# Minibinder mutations against a Silvanigrellales rhodanese domain-containing protein

The target is a rhodanese domain-containing protein from Silvanigrellales.

Target sequence: MKKSEITIDEFALLKERNAKILIVDVREEWEYEVAHLPQSFLLTEKNFEQTVANSKNVECVIVVCHHGLRSMNATLYLRENGVGNARSLKGGIDAYSAKLDNSVPRY

Starting binder sequence: MEDPFKELGLKEGEPKEVEEKDVERIKRLLKKKYKGFQAKTRKSNGKKFKFFTFEHDGEEFVVAITKNKKGKLIARARLLV

All structures and binding effects described here are computed predictions, not measurements.

## Step 1: S44Q, E60D, R76Y and V81A

Together, S44Q, E60D, R76Y and V81A are predicted to benefit binding relative to the starting design. Binder Gln44 gives up serine's hydrogen bonds to the backbone of target Glu33 and Val34. The binder's Asp60 keeps the hydrogen bond to target His67, and its Tyr76 replaces arginine against target Trp30. Binder Ala81 retains valine's contacts with target His67 and Leu69, but not Arg70. No single mutation can be credited here, and all four carry forward.

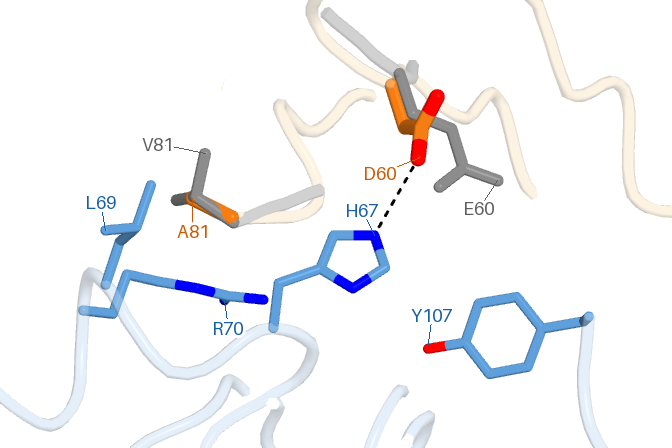
V81A and E60D near target His67, Leu69, Arg70 and Tyr107, with old side chains gray, new ones orange and target residues blue. Only one of the repeated predictions is pictured each time, with dashes for its possible hydrogen bonds; a bond that most other predictions lack is treated as absent in the text.

## Step 2: F51V

In the predictions, F51V appears to be neutral. The smaller valine still meets target Tyr107 but no longer reaches Val34. Binder Arg42 picks up contact with that target valine, which may compensate. The running best keeps Phe51.

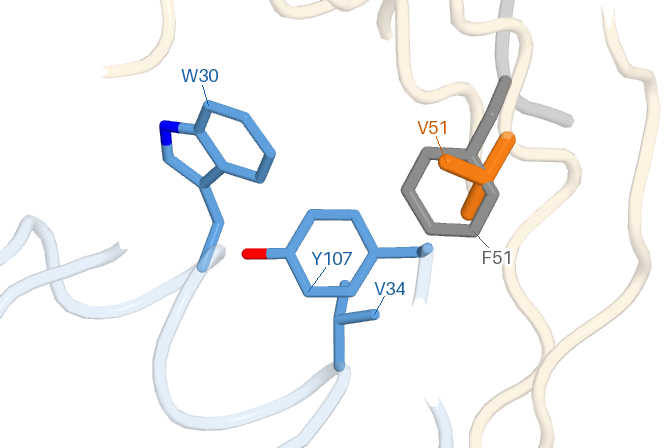
F51V near target Trp30, Val34 and Tyr107.

## Step 3: R42W

With R42W, modelled binding appears diminished. In the binder's first strand, arginine's hydrogen bond to the backbone of target Arg106 gives way to tryptophan resting on target Pro105. The bulky ring seems to gain too little in exchange, and the mutation is dropped.

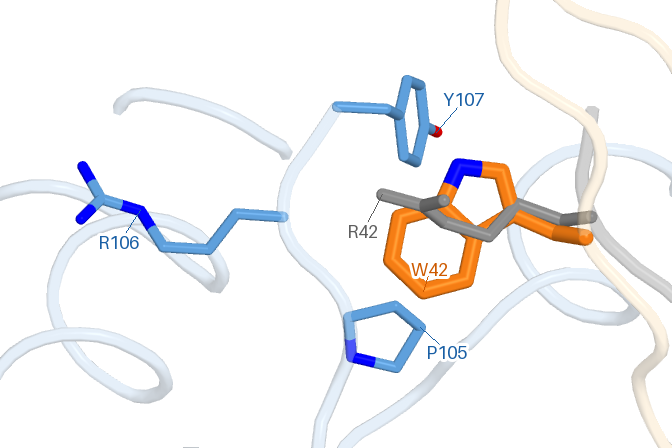
R42W near target Pro105, Arg106 and Tyr107.

## Step 4: G13H, K40V, A64M and Y76W

The variant with G13H, K40V, A64M and Y76W is predicted to bind far worse than the running best. Binder loop position 13 stays marginal, and Val40 loses lysine's faint contact with target Arg106 and Tyr107. The binder's larger Met64 and Trp76 both remain against target Trp30, while its Arg78 loses the salt bridge to target Glu31. Crowding around target Trp30 is plausible, but the effects cannot be separated. None is kept.

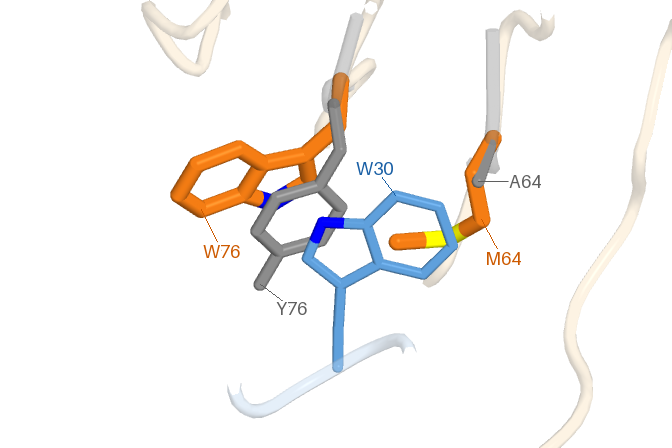
Y76W and A64M beside target Trp30.

## Step 5: Q44Y

The binder bearing Q44Y underperforms the running best in the predictions. Tyrosine lies against target Val34, which glutamine only grazes. However, binder Lys47 stops packing against target Glu33, and binder Arg78 loses its salt bridge to target Glu31. These losses may outweigh the added nonpolar contact, and Gln44 stays.

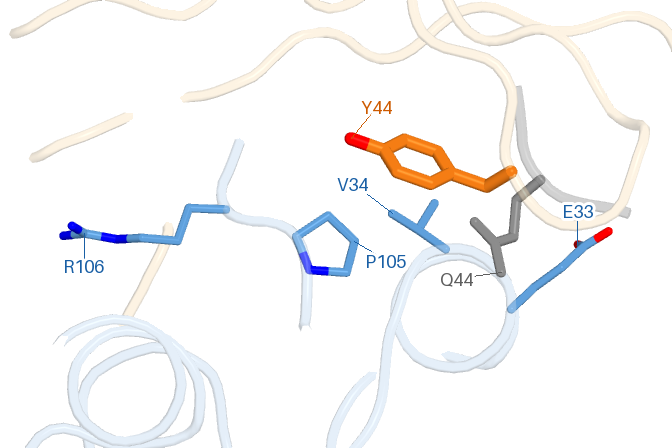
Q44Y near target Glu33, Val34, Pro105 and Arg106.

## Step 6: K47Y

K47Y is predicted to be highly detrimental to binding. Lys47, in the binder's second strand, lies along target Glu33 and forms a salt bridge that uncharged tyrosine cannot make. The variant cannot be placed reliably on the target, so blaming the lost charge pair is an inference. Lys47 is retained.

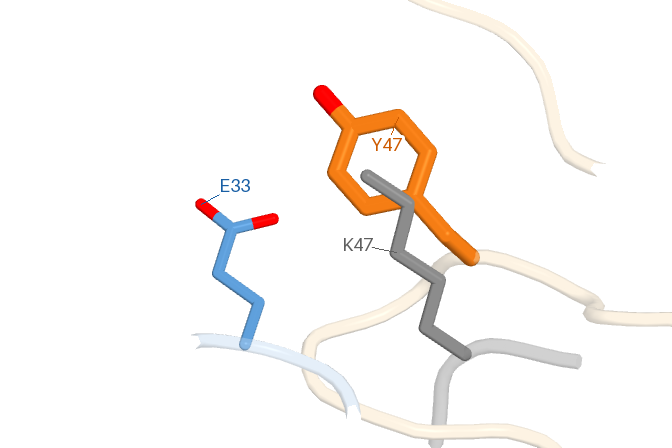
K47Y beside target Glu33.

## Step 7: K47R, F49V, Y76V and L79F

As computed, the combination of K47R, F49V, Y76V and L79F appears to compromise binding severely. No dependable model of the complex emerges. Arginine preserves the charge at binder position 47, and the replaced Leu79 only brushes target Arg70. Suspicion therefore falls on removing the binder's rings, Phe49 from target Glu33 and Val34 and Tyr76 from target Trp30, though neither mutation is isolated. The set is discarded.

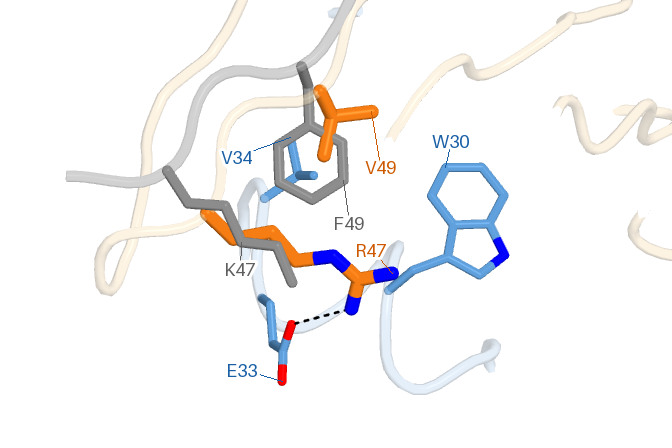
F49V and K47R near target Trp30, Glu33 and Val34.

## Step 8: R42I, F51W, A64K and L79Q

In the presence of R42I, F51W, A64K and L79Q, predicted binding is greatly diminished. The binder's placement is uncertain, leaving its new contacts unknown. A long, charged lysine may fit poorly where binder Ala64 meets target Trp30, and tryptophan may overfill binder position 51. Any of the four could contribute, and the running best is unchanged.

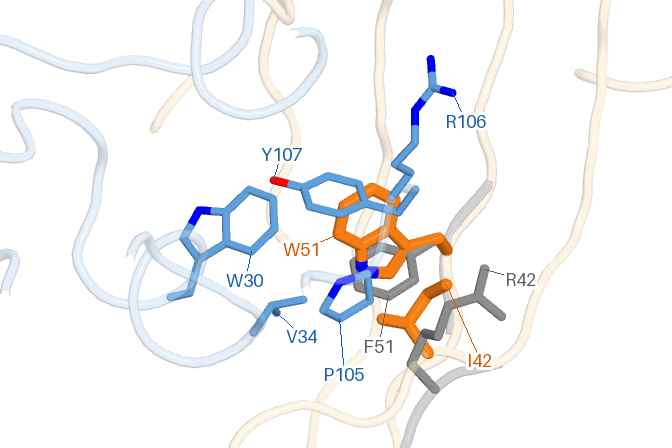
F51W and R42I, overlaid on the earlier design's pose, near target Trp30, Val34, Pro105, Arg106 and Tyr107.

## Step 9: Q44S

The Q44S variant is predicted to bind better. Returning to serine restores hydrogen bonds to the backbone of target Glu33 and Val34, along with packing against Val34. A short hydroxyl side chain seems to fit this stretch of target helix better than glutamine or tyrosine does. Ser44 joins the running best.

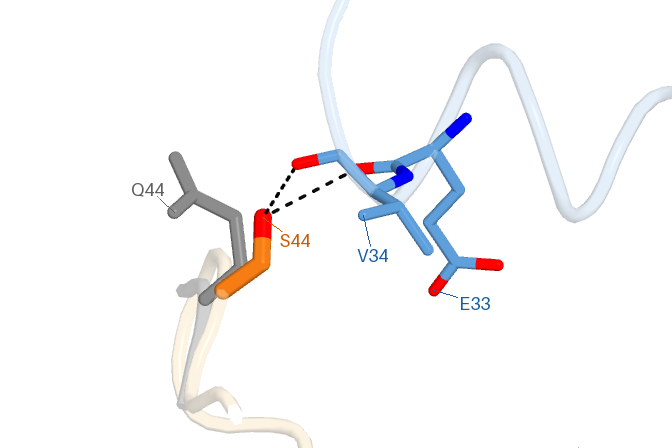
Q44S beside target Glu33 and Val34.

## Step 10: R42I

The binder bearing R42I outperforms the running best in the modelling. It trades the hydrogen bond to the backbone of target Arg106 for nonpolar contact with target Pro105 and Tyr107. Tryptophan in step 3 engages only the proline, so the compact, branched isoleucine probably fits this loop better. Elsewhere, binder Phe51 gains contact with target Trp30, and binder Val62 loses target Tyr107. Ile42 carries forward.

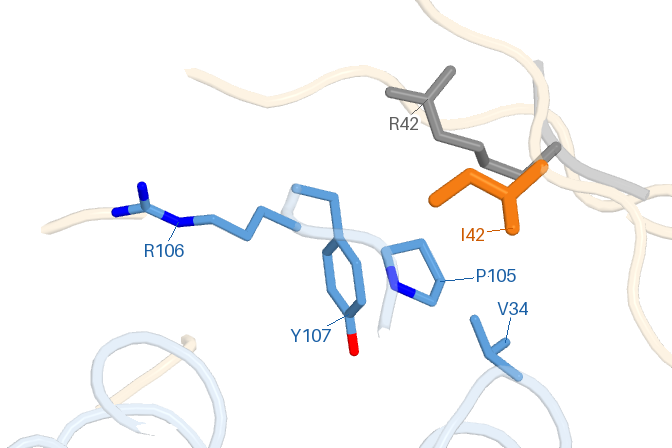
R42I near target Val34, Pro105, Arg106 and Tyr107.

## Step 11: Y76R

Relative to the running best, Y76R is expected to be detrimental to binding. Either side chain reaches target Trp30 from the binder's fourth strand, but with arginine, binder Phe51 loses its own contact with that ring. Tyrosine may support a local aromatic cluster, and it stays.

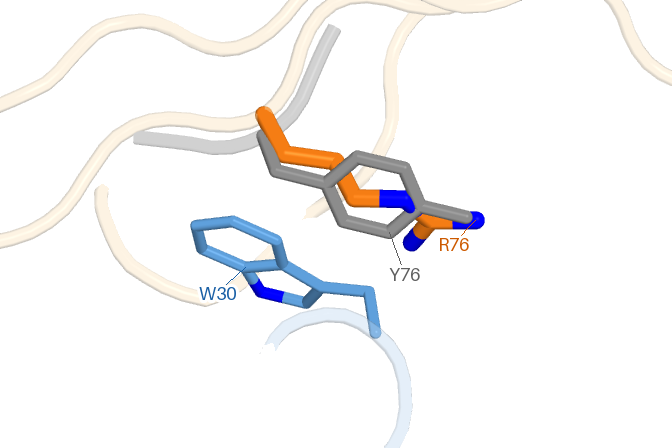
Y76R beside target Trp30.

## Step 12: F51V

In the predictions, F51V now appears to boost binding. Valine keeps target Tyr107 while giving up Trp30 and Val34. Binder Val62 regains target Tyr107 and binder Arg78 packs against target Glu31, although the binder's Ser44 and Lys47 lose some contact.

The same mutation is neutral in step 2, before the binder carries Ser44 and Ile42. With isoleucine also against target Tyr107, a smaller residue at position 51 may let its neighbours settle around that ring. Val51 enters the running best.

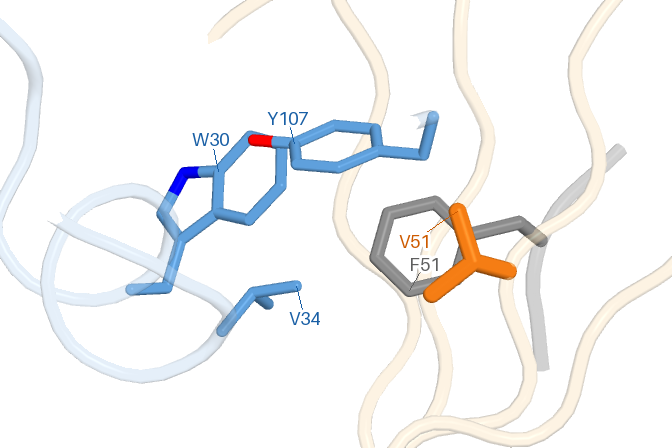
F51V near target Trp30, Val34 and Tyr107.

## Step 13: A81Q

With A81Q, computed binding appears unaffected. The binder's last residue keeps its backbone hydrogen bonds to target His67 and Leu69 and extends them to Gly68. These bonds need no particular side chain, which may be why glutamine offers no advantage. Ala81 remains.

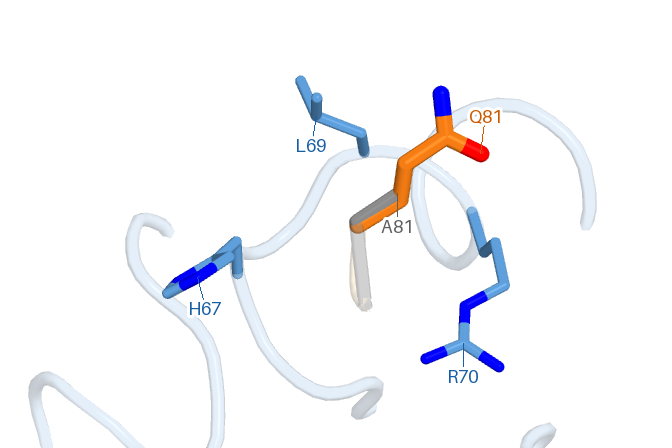
A81Q near target His67, Leu69 and Arg70.

## Step 14: T53M

The T53M variant is predicted to bind worse. Methionine, like threonine, meets target Tyr107 from the binder's second strand. Binder Val62, however, loses that ring, and binder Arg78 loses its salt bridge to target Glu28. The longer side chain may displace neighbouring contacts, and it is not adopted.

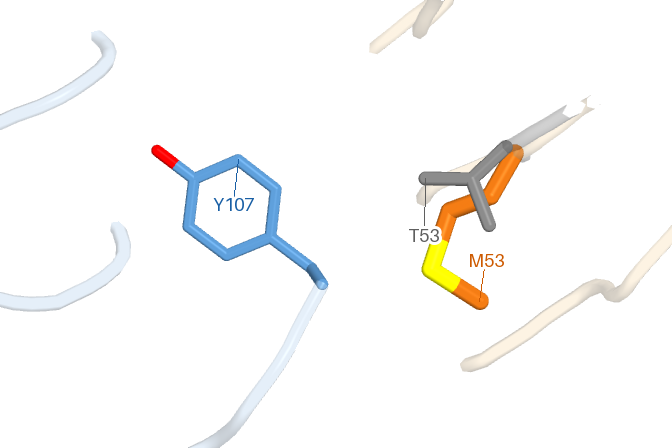
T53M beside target Tyr107.

## Step 15: A81Y

The binder bearing A81Y is predicted to underperform the running best. Tyr81 gains packing and a backbone hydrogen bond with target Arg70, but loses the backbone bond to target Leu69. Binder Leu80 also loses its bond to target Arg70. A rigid ring seems to shift the binder's tail in a way that flexible glutamine does not, and alanine stays.

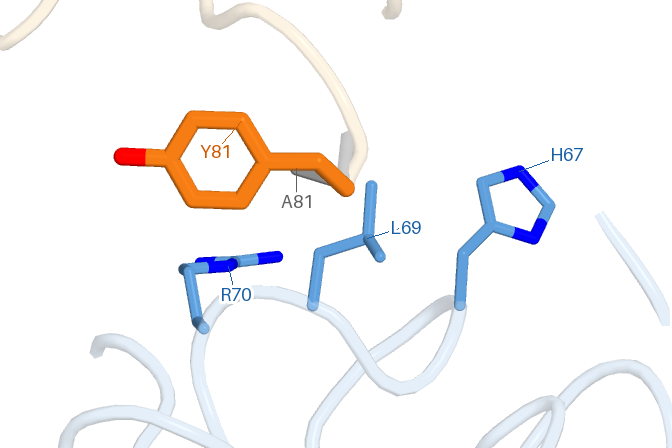
A81Y near target His67, Leu69 and Arg70.

## Step 16: Y76R

Against the present running best, Y76R is predicted to be neutral for binding. Arginine again takes tyrosine's place on target Trp30, while binder Leu80 slips off target Tyr107. Unlike in step 11, the binder has no Phe51 contact to lose, which may explain the tolerance. Tyr76 is retained.

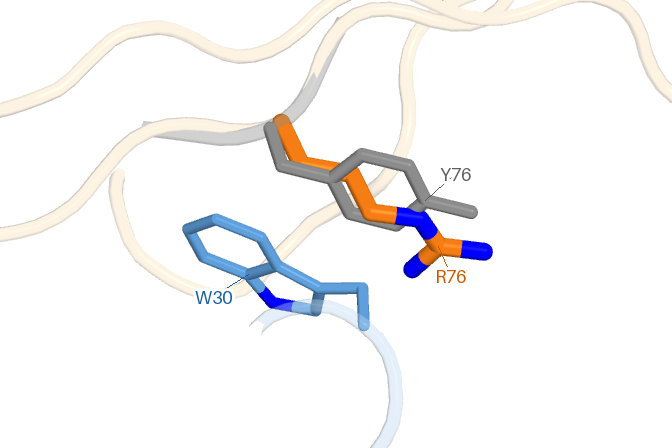
Y76R beside target Trp30.

## Step 17: R78S

As modelled, R78S appears to compromise binding severely. From the binder's fourth strand, Arg78 forms salt bridges with target Glu28 and Glu31 and lies against target Trp30 and Arg70. Serine keeps only the tryptophan contact. Pairing with the acidic residues appears to be worth much more than relief from the like charge of target Arg70. The binder keeps Arg78.

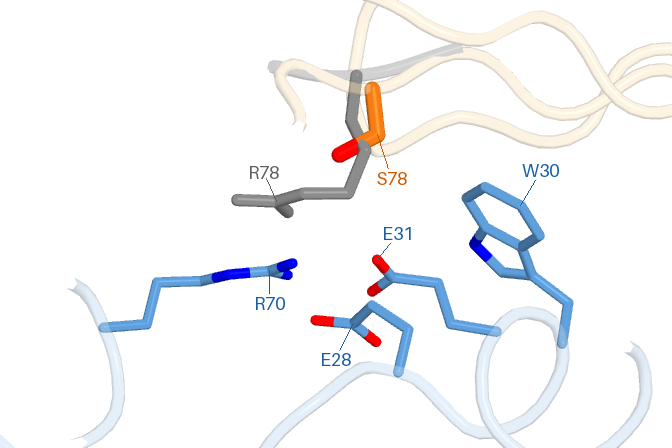
R78S among target Glu28, Trp30, Glu31 and Arg70.

## Step 18: L80V

In the presence of L80V, predicted binding is diminished. The shorter valine still touches target His66, but loses target Tyr107 and the backbone hydrogen bond to target Arg70. Binder Ala81 bonds to that arginine instead and loses its backbone pairing with target His67 and Leu69. Because losing the Tyr107 contact is tolerated in step 16, the rearranged tail is the likelier cause. Leu80 stays.

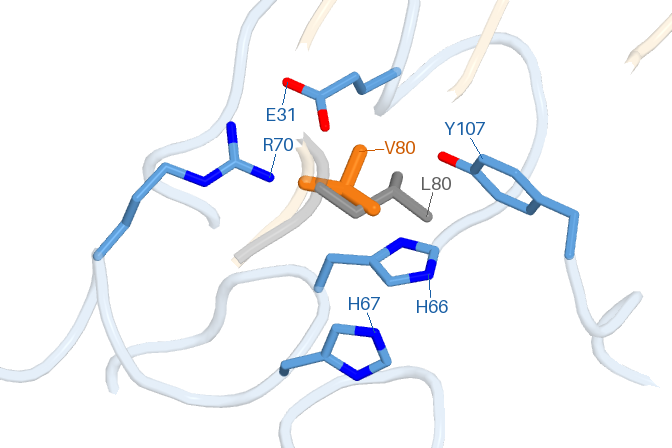
L80V near target Glu31, His66, His67, Arg70 and Tyr107.

## The resulting design: R42I, F51V, E60D, R76Y and V81A

The overall best is the design from step 12. Its modelled interface is confident, and it is predicted to bind far better than the start.

Final binder sequence: MEDPFKELGLKEGEPKEVEEKDVERIKRLLKKKYKGFQAKTIKSNGKKFKVFTFEHDGEDFVVAITKNKKGKLIAYARLLA

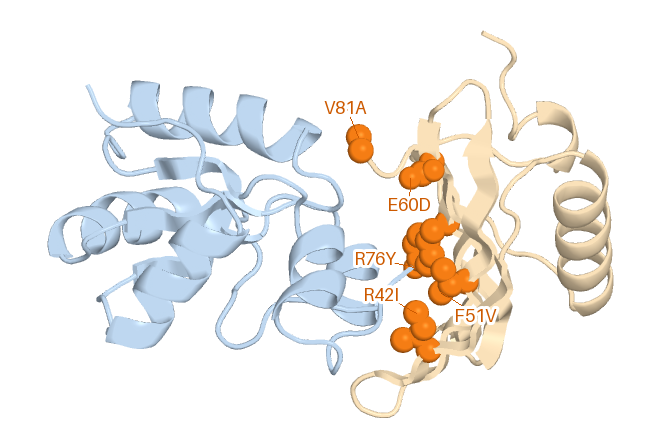
The final complex, with the target pale blue, the binder pale orange and side chains that differ from the start as orange spheres.

## What this target wants from a binder

The predictions favor positive charges facing the target's glutamates: binder Arg78 for target Glu28 and Glu31, and binder Lys47 for target Glu33. R78S and K47Y are the costliest single mutations. Nearby, the favored designs bond a small Ser44 to the target backbone and lay Phe49 over target Glu33 and Val34, though that phenylalanine is never tested alone.

Around target Pro105 and Tyr107, the predictions favor compact, branched binder residues: Ile42, Val51, Thr53 and Val62. Target Trp30 is covered by binder Val62, Ala64, Tyr76 and Arg78, with arginine tolerated at position 76 once Val51 is present.

Along target His66 to Arg70, the favored binder tail is Leu80 followed by alanine or glutamine, with its backbone supplying hydrogen bonds. Binder Asp60 adds a hydrogen bond to target His67.

The predictions argue against removing the binder's salt bridges, shortening its Leu80, or adding bulk as Trp42, Tyr44, Met53 or Tyr81. Binder positions 51 and 76 are best judged together with their neighbours, since their computed effects depend on the surrounding sequence.